# Nanobody design against the trehalose operon transcriptional repressor

The target was the trehalose operon transcriptional repressor from Weissella viridescens.

Target sequence: MGLEIDYAIKTLTVELADADDRRYMQIPAYAPVVVVRSKTYLKDSAVVSYTESRHRADRFSSVILLKGIKREGI

Starting nanobody, numbered sequentially along the chain: QVQLVESGGGLVQAGGSLRLSCAASGSISSINKMGWYRQAPGKQRELVATITSTGMRDYADSVKGRFTISRDNAKNTVYLQMNSLKPEDTAVYYCRHRNFGEIYTEIYWGQGTQVTVSS

In silico complex, binder last:
Amino acid sequence: MGLEIDYAIKTLTVELADADDRRYMQIPAYAPVVVVRSKTYLKDSAVVSYTESRHRADRFSSVILLKGIKREGI
Amino acid sequence: QVQLVESGGGLVQAGGSLRLSCAASGSISSINKMGWYRQAPGKQRELVATITSTGMRDYADSVKGRFTISRDNAKNTVYLQMNSLKPEDTAVYYCRHRNFGEIYTEIYWGQGTQVTVSS
């Protein structure tokens, strides 16, 4: 059916490495980890997806494009 | 991306049994951990059981001896056998899948399946 995405909320936080982060990403205890949590909402406010990724801080970067709002009808 | 499909919840009398299933599909890493969490009304979500792709299991103290987690790696499916159910086991049970990579890991949640244990 017509599932229309309205918006997504991405939260970036810095946390300390947990046991799984240390073991599988080969980083020291309490190393910084960038955590990206994302919720995507449909136009009826239903959440269609929830994801979390945990990144080595030394291998993380993020680029965000912000577009301007048009003030005149063209 | 990983999709999780949970099944097997329902209503059962105290002392009864249920078996939950969670099938994962999509981009499944070879090193991963799957598990079950639960949330009762008004309470925080809590760990129930986990199992790694190599078969290492862990359980919450409250379910040890009653619940058994297992997996079928060929189907990317995890199971939770719940025996000797008590009313306090009533909750929404969520499947969780964690893919492990060298640079980052990914965590996915199922939508949950209701388990209700009547006295």

Every structure and outcome described here came from computational prediction, and none was measured in a laboratory.

## CDR1 and the target's Asp20

The first variant changed the binder's lysine 33 to tyrosine. This CDR1 lysine formed a salt bridge with Asp20, in a helix of the target. Against the starting design, which served as the parent, the predicted outcome was a loss. The variant could not be placed on the target with confidence, plausibly because a neutral ring could not replace the charge pair.

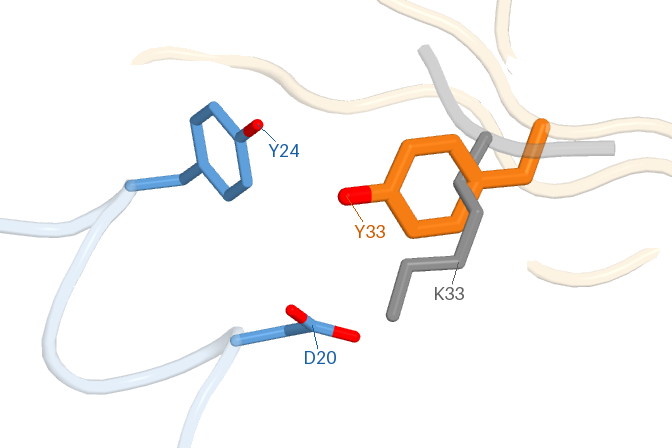
Lysine 33 to tyrosine, with the old side chain in gray, the new one in orange, and the target's Asp20 and Tyr24 in blue. Only one of the repeated predictions is pictured each time, with dashes for its possible hydrogen bonds; the text follows the consensus of the predictions, so the two can differ.

The next variant changed lysine 33 to arginine, again replacing the partner of the target's Asp20. Its affinity was estimated to be close to the parent's. Arginine kept the salt bridge, suggesting that positive charge mattered more here than the exact shape of the side chain. The lysine was retained.

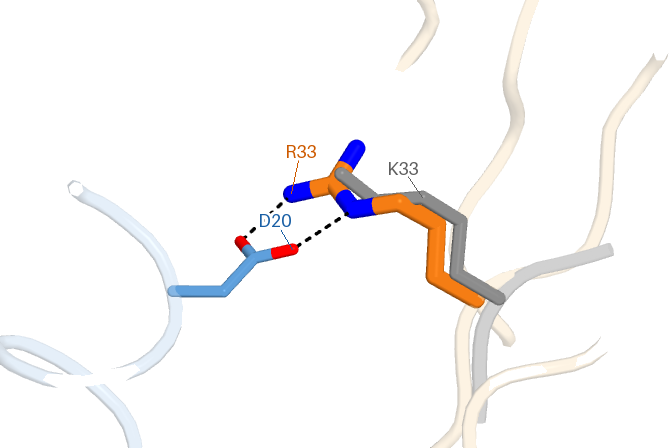
Lysine 33 to arginine, shown with the target's Asp20.

## CDR3 along the target's strand

In CDR3, tyrosine 104, which rested against the target's His55, was changed to lysine. In terms of predicted binding, this was neither a gain nor a loss, and it was not adopted. Lysine also lay against His55, and the binder's Ile107 gained contact with the target's Arg54. An aromatic ring seemed unnecessary at position 104.

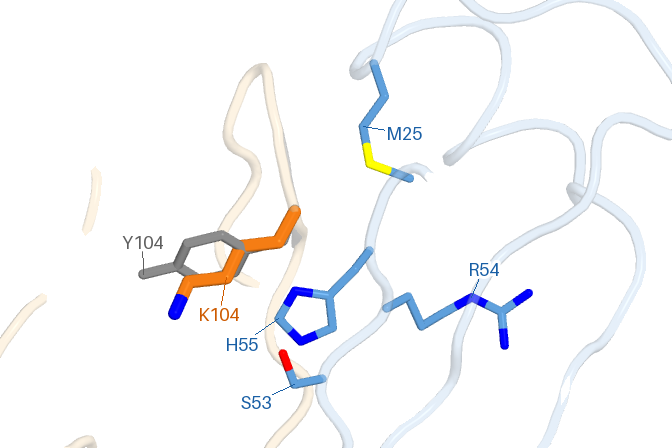
Tyrosine 104 to lysine, with the target's Met25, Ser53, Arg54 and His55.

One variant combined phenylalanine 100 to valine with isoleucine 107 to valine. The phenylalanine lay against the target's Asp20 and Tyr24, while the isoleucine touched the target's Glu52 and shared a backbone hydrogen bond with it. Computed binding was lower than the parent's, and no reliable arrangement of the complex emerged. Both changes removed nonpolar surface, so either could have loosened the fit.

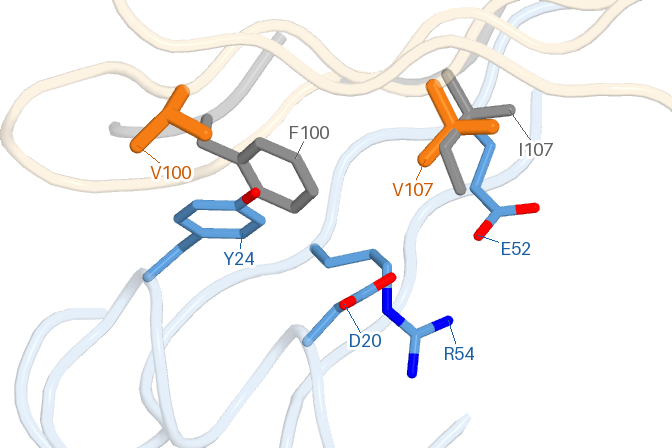
Phenylalanine 100 to valine and isoleucine 107 to valine, with the target's Asp20, Tyr24, Glu52 and Arg54.

Isoleucine 103 to phenylalanine was paired with tyrosine 104 to methionine. The isoleucine made a backbone hydrogen bond with the target's Arg56 and leaned on its Arg59, and the tyrosine met its His55. Per the model, the pair probably left recognition intact, and the parent stayed. All those contacts persisted, consistent with a stretch held by backbone pairing, which different side chains can support.

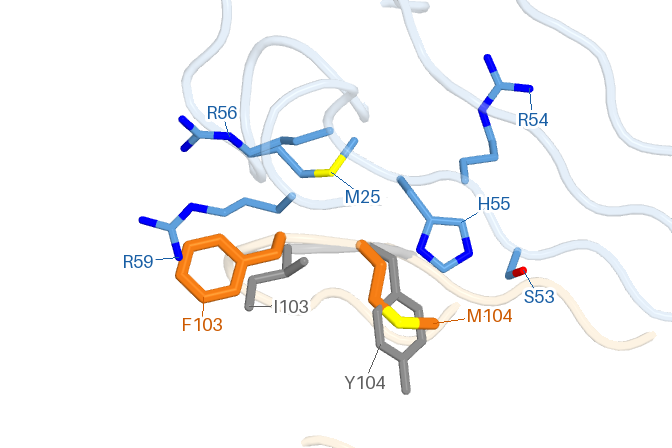
Isoleucine 103 to phenylalanine and tyrosine 104 to methionine, with target residues including His55, Arg56 and Arg59.

Lysine 33 to arginine was then tried with isoleucine 107 to leucine, altering residues that contacted the target's Asp20 and Glu52, respectively. The resulting binder was predicted to grip less firmly than the parent, and its position on the target was uncertain. Because the arginine had been tolerated alone, suspicion fell on the leucine or the combination. Isoleucine branches near the backbone and favors an extended strand, a preference that leucine shares less strongly.

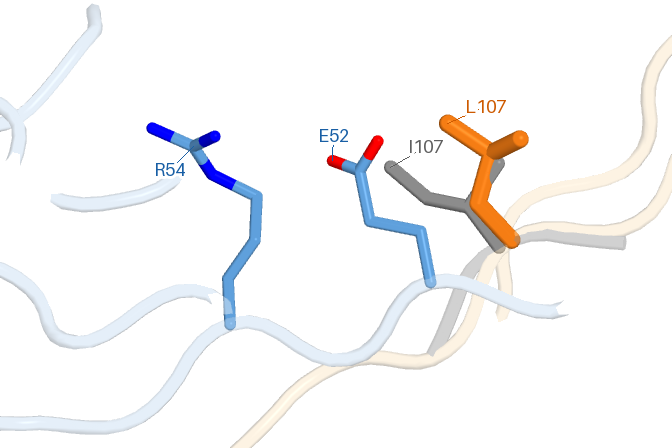
Isoleucine 107 to leucine, with the target's Glu52 and Arg54.

Another variant changed glutamate 102 to leucine and threonine 105 to tryptophan. The glutamate only grazed the target's Tyr24, Met25 and Arg56, whereas the threonine's backbone was hydrogen-bonded to that of the target's Arg54. The modelled outcome relative to the parent was a loss. There was no dependable structure to inspect. A bulky tryptophan may have disturbed the strand pairing, but its effect could not be separated from the leucine's.

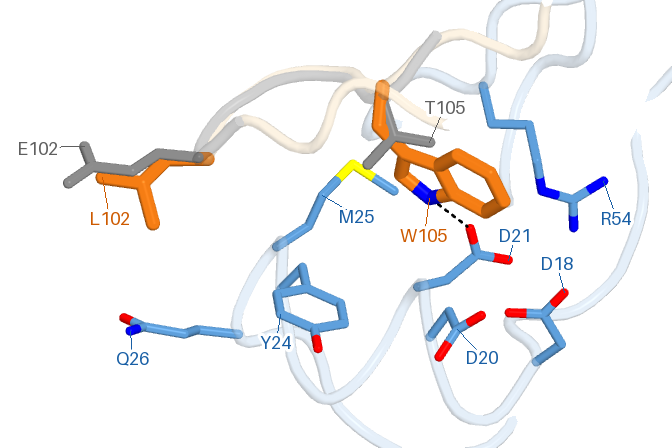
Glutamate 102 to leucine and threonine 105 to tryptophan, with target residues including Tyr24, Met25 and Arg54.

## Around the target's Tyr24 and nearby aspartates

Isoleucine 31 to aspartate came together with glutamate 102 to proline. The isoleucine, in CDR1, sat against the target's Tyr24, and the glutamate lay at the fringe of the interface. This variant's affinity was estimated to be higher than the parent's, and it became the new parent.

The aspartate still met Tyr24, the proline remained marginal, and the binder's Ile107 gained contact with the target's Arg54. That contact had appeared earlier without benefit, so the contacts did not readily explain the gain. Proline may have stiffened CDR3 in a useful shape, but neither change was tested alone.

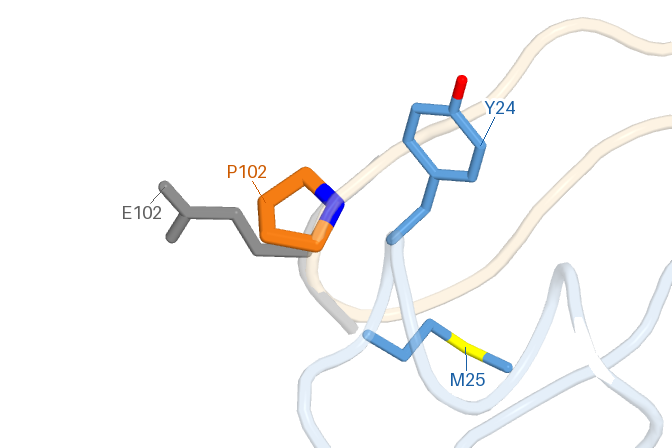
Glutamate 102 to proline, with the target's Tyr24 and Met25.

On this parent, arginine 98 in CDR3 was changed to lysine. The arginine formed salt bridges with the target's Asp18, Asp20 and Asp21, and also lay near the target's positively charged Arg54. In terms of predicted binding, the change was a large improvement, and it was carried forward into the parent.

Lysine kept only the bridge to Asp20 and no longer approached Arg54. Relief from that repulsion, or an easier fit for the smaller charged group, may have outweighed the lost bridges. A charged residue evidently had to be judged by all its neighbors, including those of like charge.

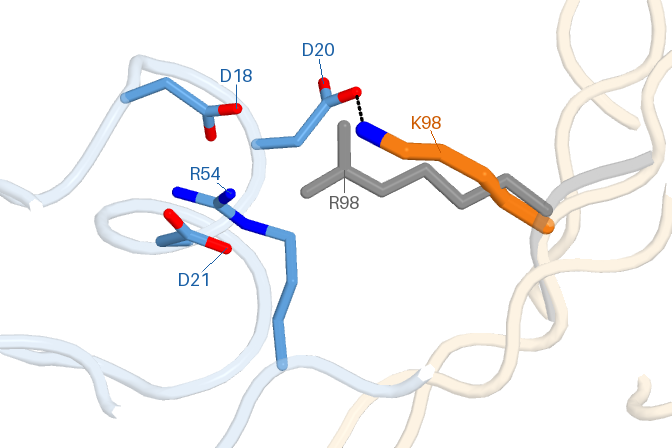
Arginine 98 to lysine, with the target's Asp18, Asp20, Asp21 and Arg54.

Lysine 33 to asparagine was combined with phenylalanine 100 to isoleucine. Both old residues engaged the target's Asp20, and the phenylalanine also met its Tyr24. Predicted binding was far lower than the parent's. Asparagine found no stable partner, and isoleucine reached only Tyr24.

Other contacts shifted as well. The binder's Lys98 and Thr105 now touched Tyr24 while its Asp31 no longer did, and its Tyr108 met the target's Thr51. The binder's Ile107 left the target's Arg54, and framework residue Trp109 lost a hydrogen bond that it made to the target's Glu52 in the parent. A poorer hold on Asp20 may have let the binder slip.

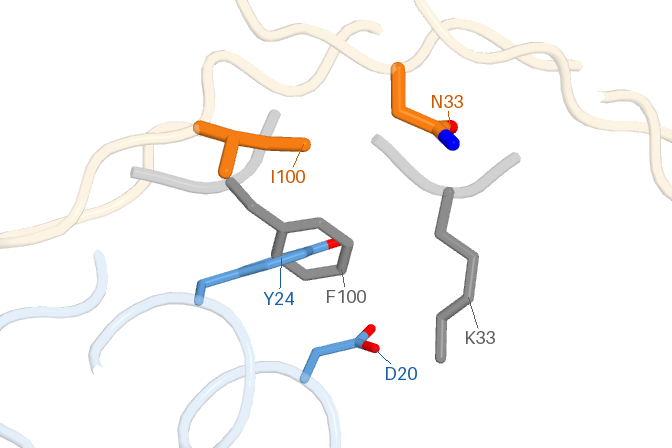
Lysine 33 to asparagine and phenylalanine 100 to isoleucine, with the target's Asp20 and Tyr24.

Phenylalanine 100 to methionine was tried alone, replacing the ring beside the target's Asp20 and Tyr24 with a flexible chain. Per the model, this probably impaired recognition. Methionine kept the Tyr24 contact but lost Asp20, suggesting that nonpolar character was insufficient without the ring's broad, flat shape.

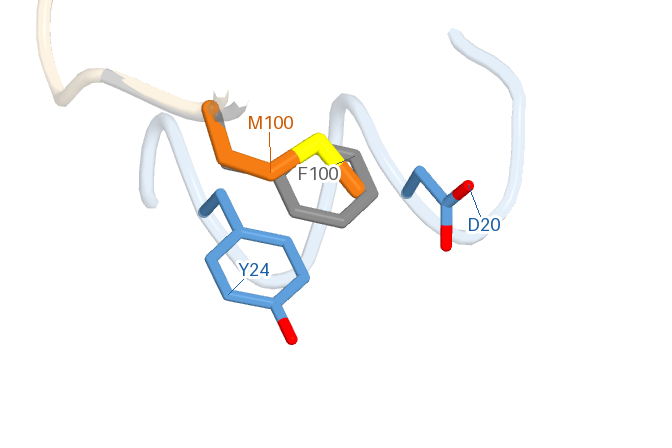
Phenylalanine 100 to methionine, with the target's Asp20 and Tyr24.

## The binder's loops across helix and strand

Phenylalanine 100 to tyrosine was joined by isoleucine 103 to tryptophan. The former residue contacted the target's Asp20 and Tyr24, and the latter its Arg56 and Arg59. Together the changes yielded a binder expected to hold the target less firmly than the parent did.

Both positions kept their contacts, while tyrosine added a hydrogen bond to Asp20 and tryptophan added packing against Arg56. Farther along, the binder's Trp109 lost its bond to the target's Glu52. The local contacts did not explain the decline, although the larger rings might have displaced the binder.

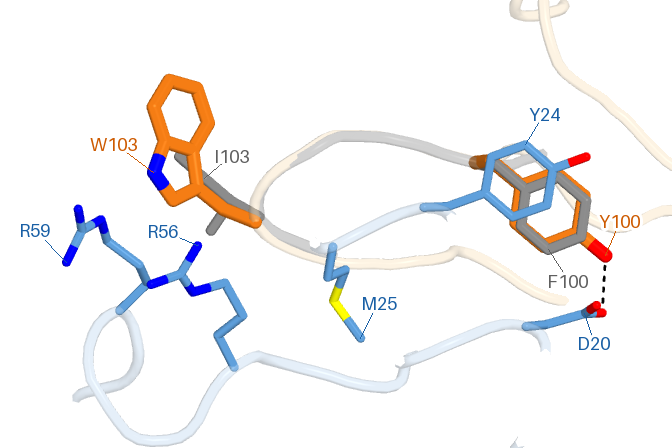
Phenylalanine 100 to tyrosine and isoleucine 103 to tryptophan, with target residues including Asp20, Tyr24, Arg56 and Arg59.

The next variant changed isoleucine 103 to tyrosine and isoleucine 107 to lysine. These residues paired through their backbones with the target's Arg56 and Glu52, respectively, and the second also rested against its Glu52 and Arg54. Compared with the parent, the predicted outcome was a large loss.

Tyrosine preserved the contacts at position 103. Lysine kept the backbone bond and formed a salt bridge with Glu52, but brought its charge close to Arg54, and the binder's Trp109 lost its hydrogen bond. Repulsion from Arg54 was a plausible cause, echoing position 98, though the tyrosine could not be cleared.

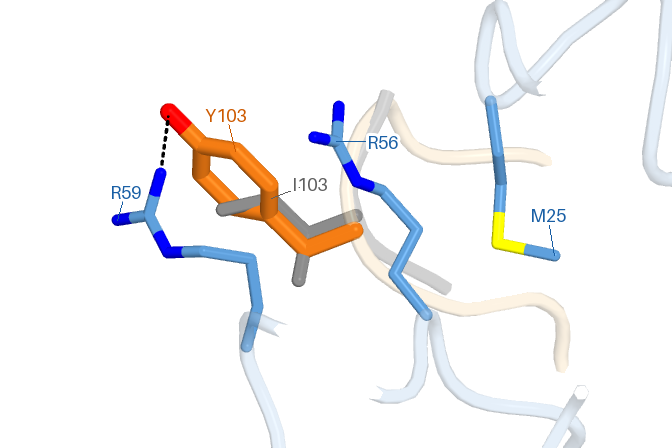
Isoleucine 103 to tyrosine, with the target's Met25, Arg56 and Arg59.

Aspartate 31 to glycine was paired with glycine 101 to proline. The aspartate lay against the target's Tyr24, and the glycine brushed its Tyr24 and Met25. Affinity was estimated to be far below the parent's. Neither new residue held a consistent contact, and the binder's Trp109 no longer bonded to the target's Glu52. Proline may have blocked a turn that CDR3 needed, or glycine may have loosened CDR1.

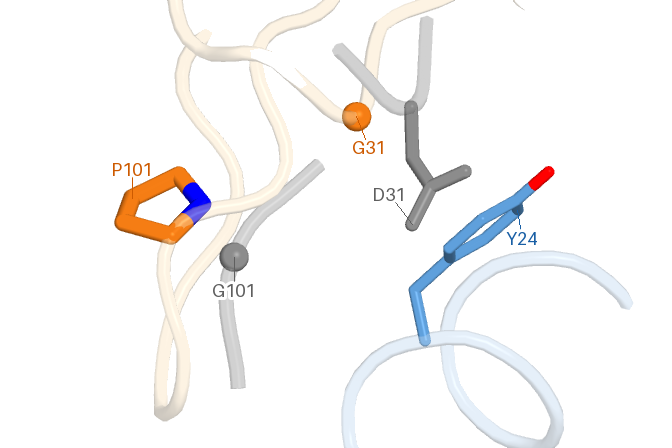
Aspartate 31 to glycine and glycine 101 to proline, with the target's Tyr24.

Phenylalanine 100 to arginine put a positive side chain where the ring had met the target's Asp20 and Tyr24. For modelled binding, this was a large step backward from the parent. The prediction settled on no trustworthy placement. A nearby aspartate apparently did not make this a good site for a cation, perhaps because the binder's Lys33 and Lys98 already paired with it.

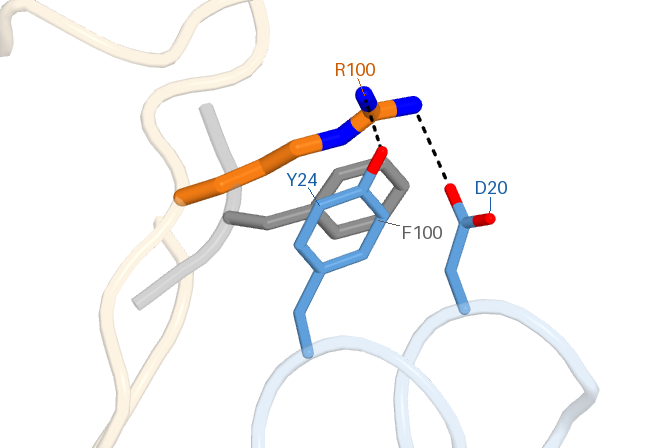
Phenylalanine 100 to arginine, with the target's Asp20 and Tyr24.

Aspartate 31 to glutamate was combined with lysine 98 to tyrosine. The aspartate touched the target's Tyr24, and the lysine bridged to its Asp20. Predicted binding held steady, and the parent was kept.

Glutamate maintained the Tyr24 contact, but tyrosine had no lasting partner. The binder's Arg96 gained a salt bridge with the target's Glu52, while the binder's Trp109 lost its bond there. The new bridge may have compensated, or the earlier gain at position 98 may have owed more to removing arginine than to adding lysine.

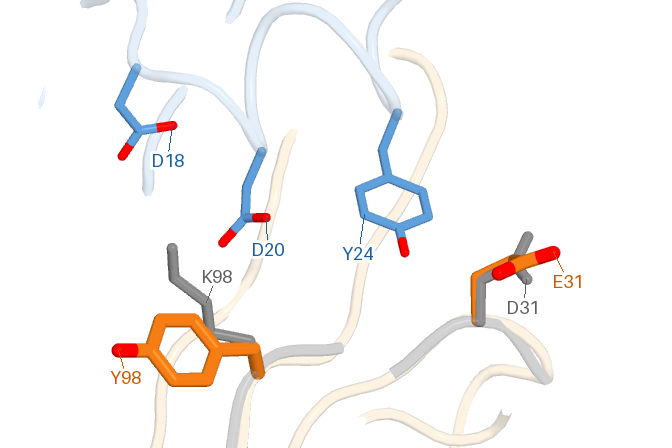
Aspartate 31 to glutamate and lysine 98 to tyrosine, with the target's Asp18, Asp20 and Tyr24.

Phenylalanine 100 to asparagine came with tyrosine 104 to histidine. The phenylalanine spanned the target's Asp20 and Tyr24, and the tyrosine adjoined its His55. Per the model, the pair probably impaired recognition severely. Histidine still met His55, but asparagine touched only Tyr24, and the hydrogen bond from the binder's Trp109 disappeared. Since position 104 had accepted other residues, the missing ring at 100 was the likelier cause.

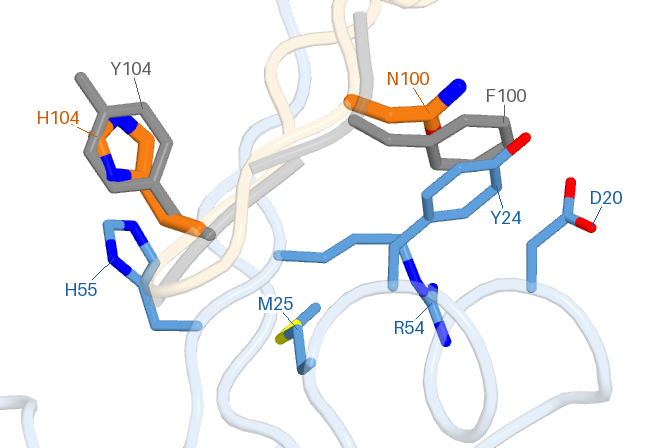
Phenylalanine 100 to asparagine and tyrosine 104 to histidine, with target residues including Asp20, Tyr24 and His55.

Glycine 101, which only skimmed the target's Tyr24 and Met25, was changed to phenylalanine. The resulting binder was predicted to grip about as firmly as the parent and was not adopted. The ring hardly engaged the target, suggesting that it had room to spare. The binder's Ile103 gained packing against the target's Arg56, and the binder's Trp109 lost its hydrogen bond, so losing that bond did not always signal a poorer design.

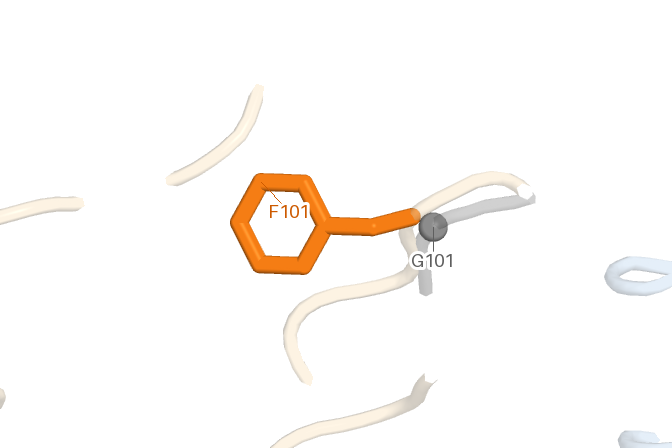
Glycine 101 to phenylalanine, with no target residue near enough to be drawn.

## The interface as a whole

The best design carried isoleucine 31 to aspartate, arginine 98 to lysine and glutamate 102 to proline. Its predicted binding was far better than the starting nanobody's, and its interface was modelled with confidence.

Final sequence: QVQLVESGGGLVQAGGSLRLSCAASGSISSDNKMGWYRQAPGKQRELVATITSTGMRDYADSVKGRFTISRDNAKNTVYLQMNSLKPEDTAVYYCRHKNFGPIYTEIYWGQGTQVTVSS

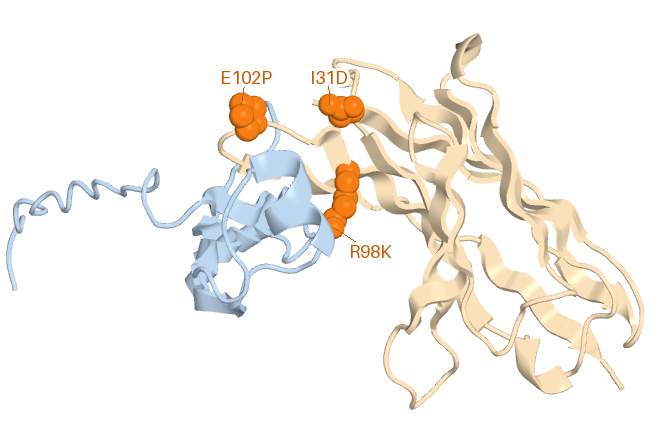
The final complex, with the target in pale blue, the binder in pale orange, and side chains that differ from the start as orange spheres.

The predictions favored a binder that engaged both helix and strand. At the helix, they favored a positive residue at binder position 33 facing the target's Asp20, lysine over arginine at 98, and phenylalanine at 100 against the target's Asp20 and Tyr24. Every variant that replaced this phenylalanine fared worse. Aspartate 31 and proline 102 were supported only as a pair.

Along the strand, the favored design paired the backbones of its Ile103, Thr105 and Ile107 with the target's Arg56, Arg54 and Glu52, while its Trp109 met the target's Tyr50 and Glu52. Binder position 104 accepted varied side chains, and 101 and 103 each tolerated phenylalanine. On the less direct evidence of paired changes, the predictions favored keeping threonine at 105 and isoleucine at 107, and avoiding glycine at 31 together with proline at 101. They also argued against positive charge close to the target's Arg54, even when it brought an extra salt bridge.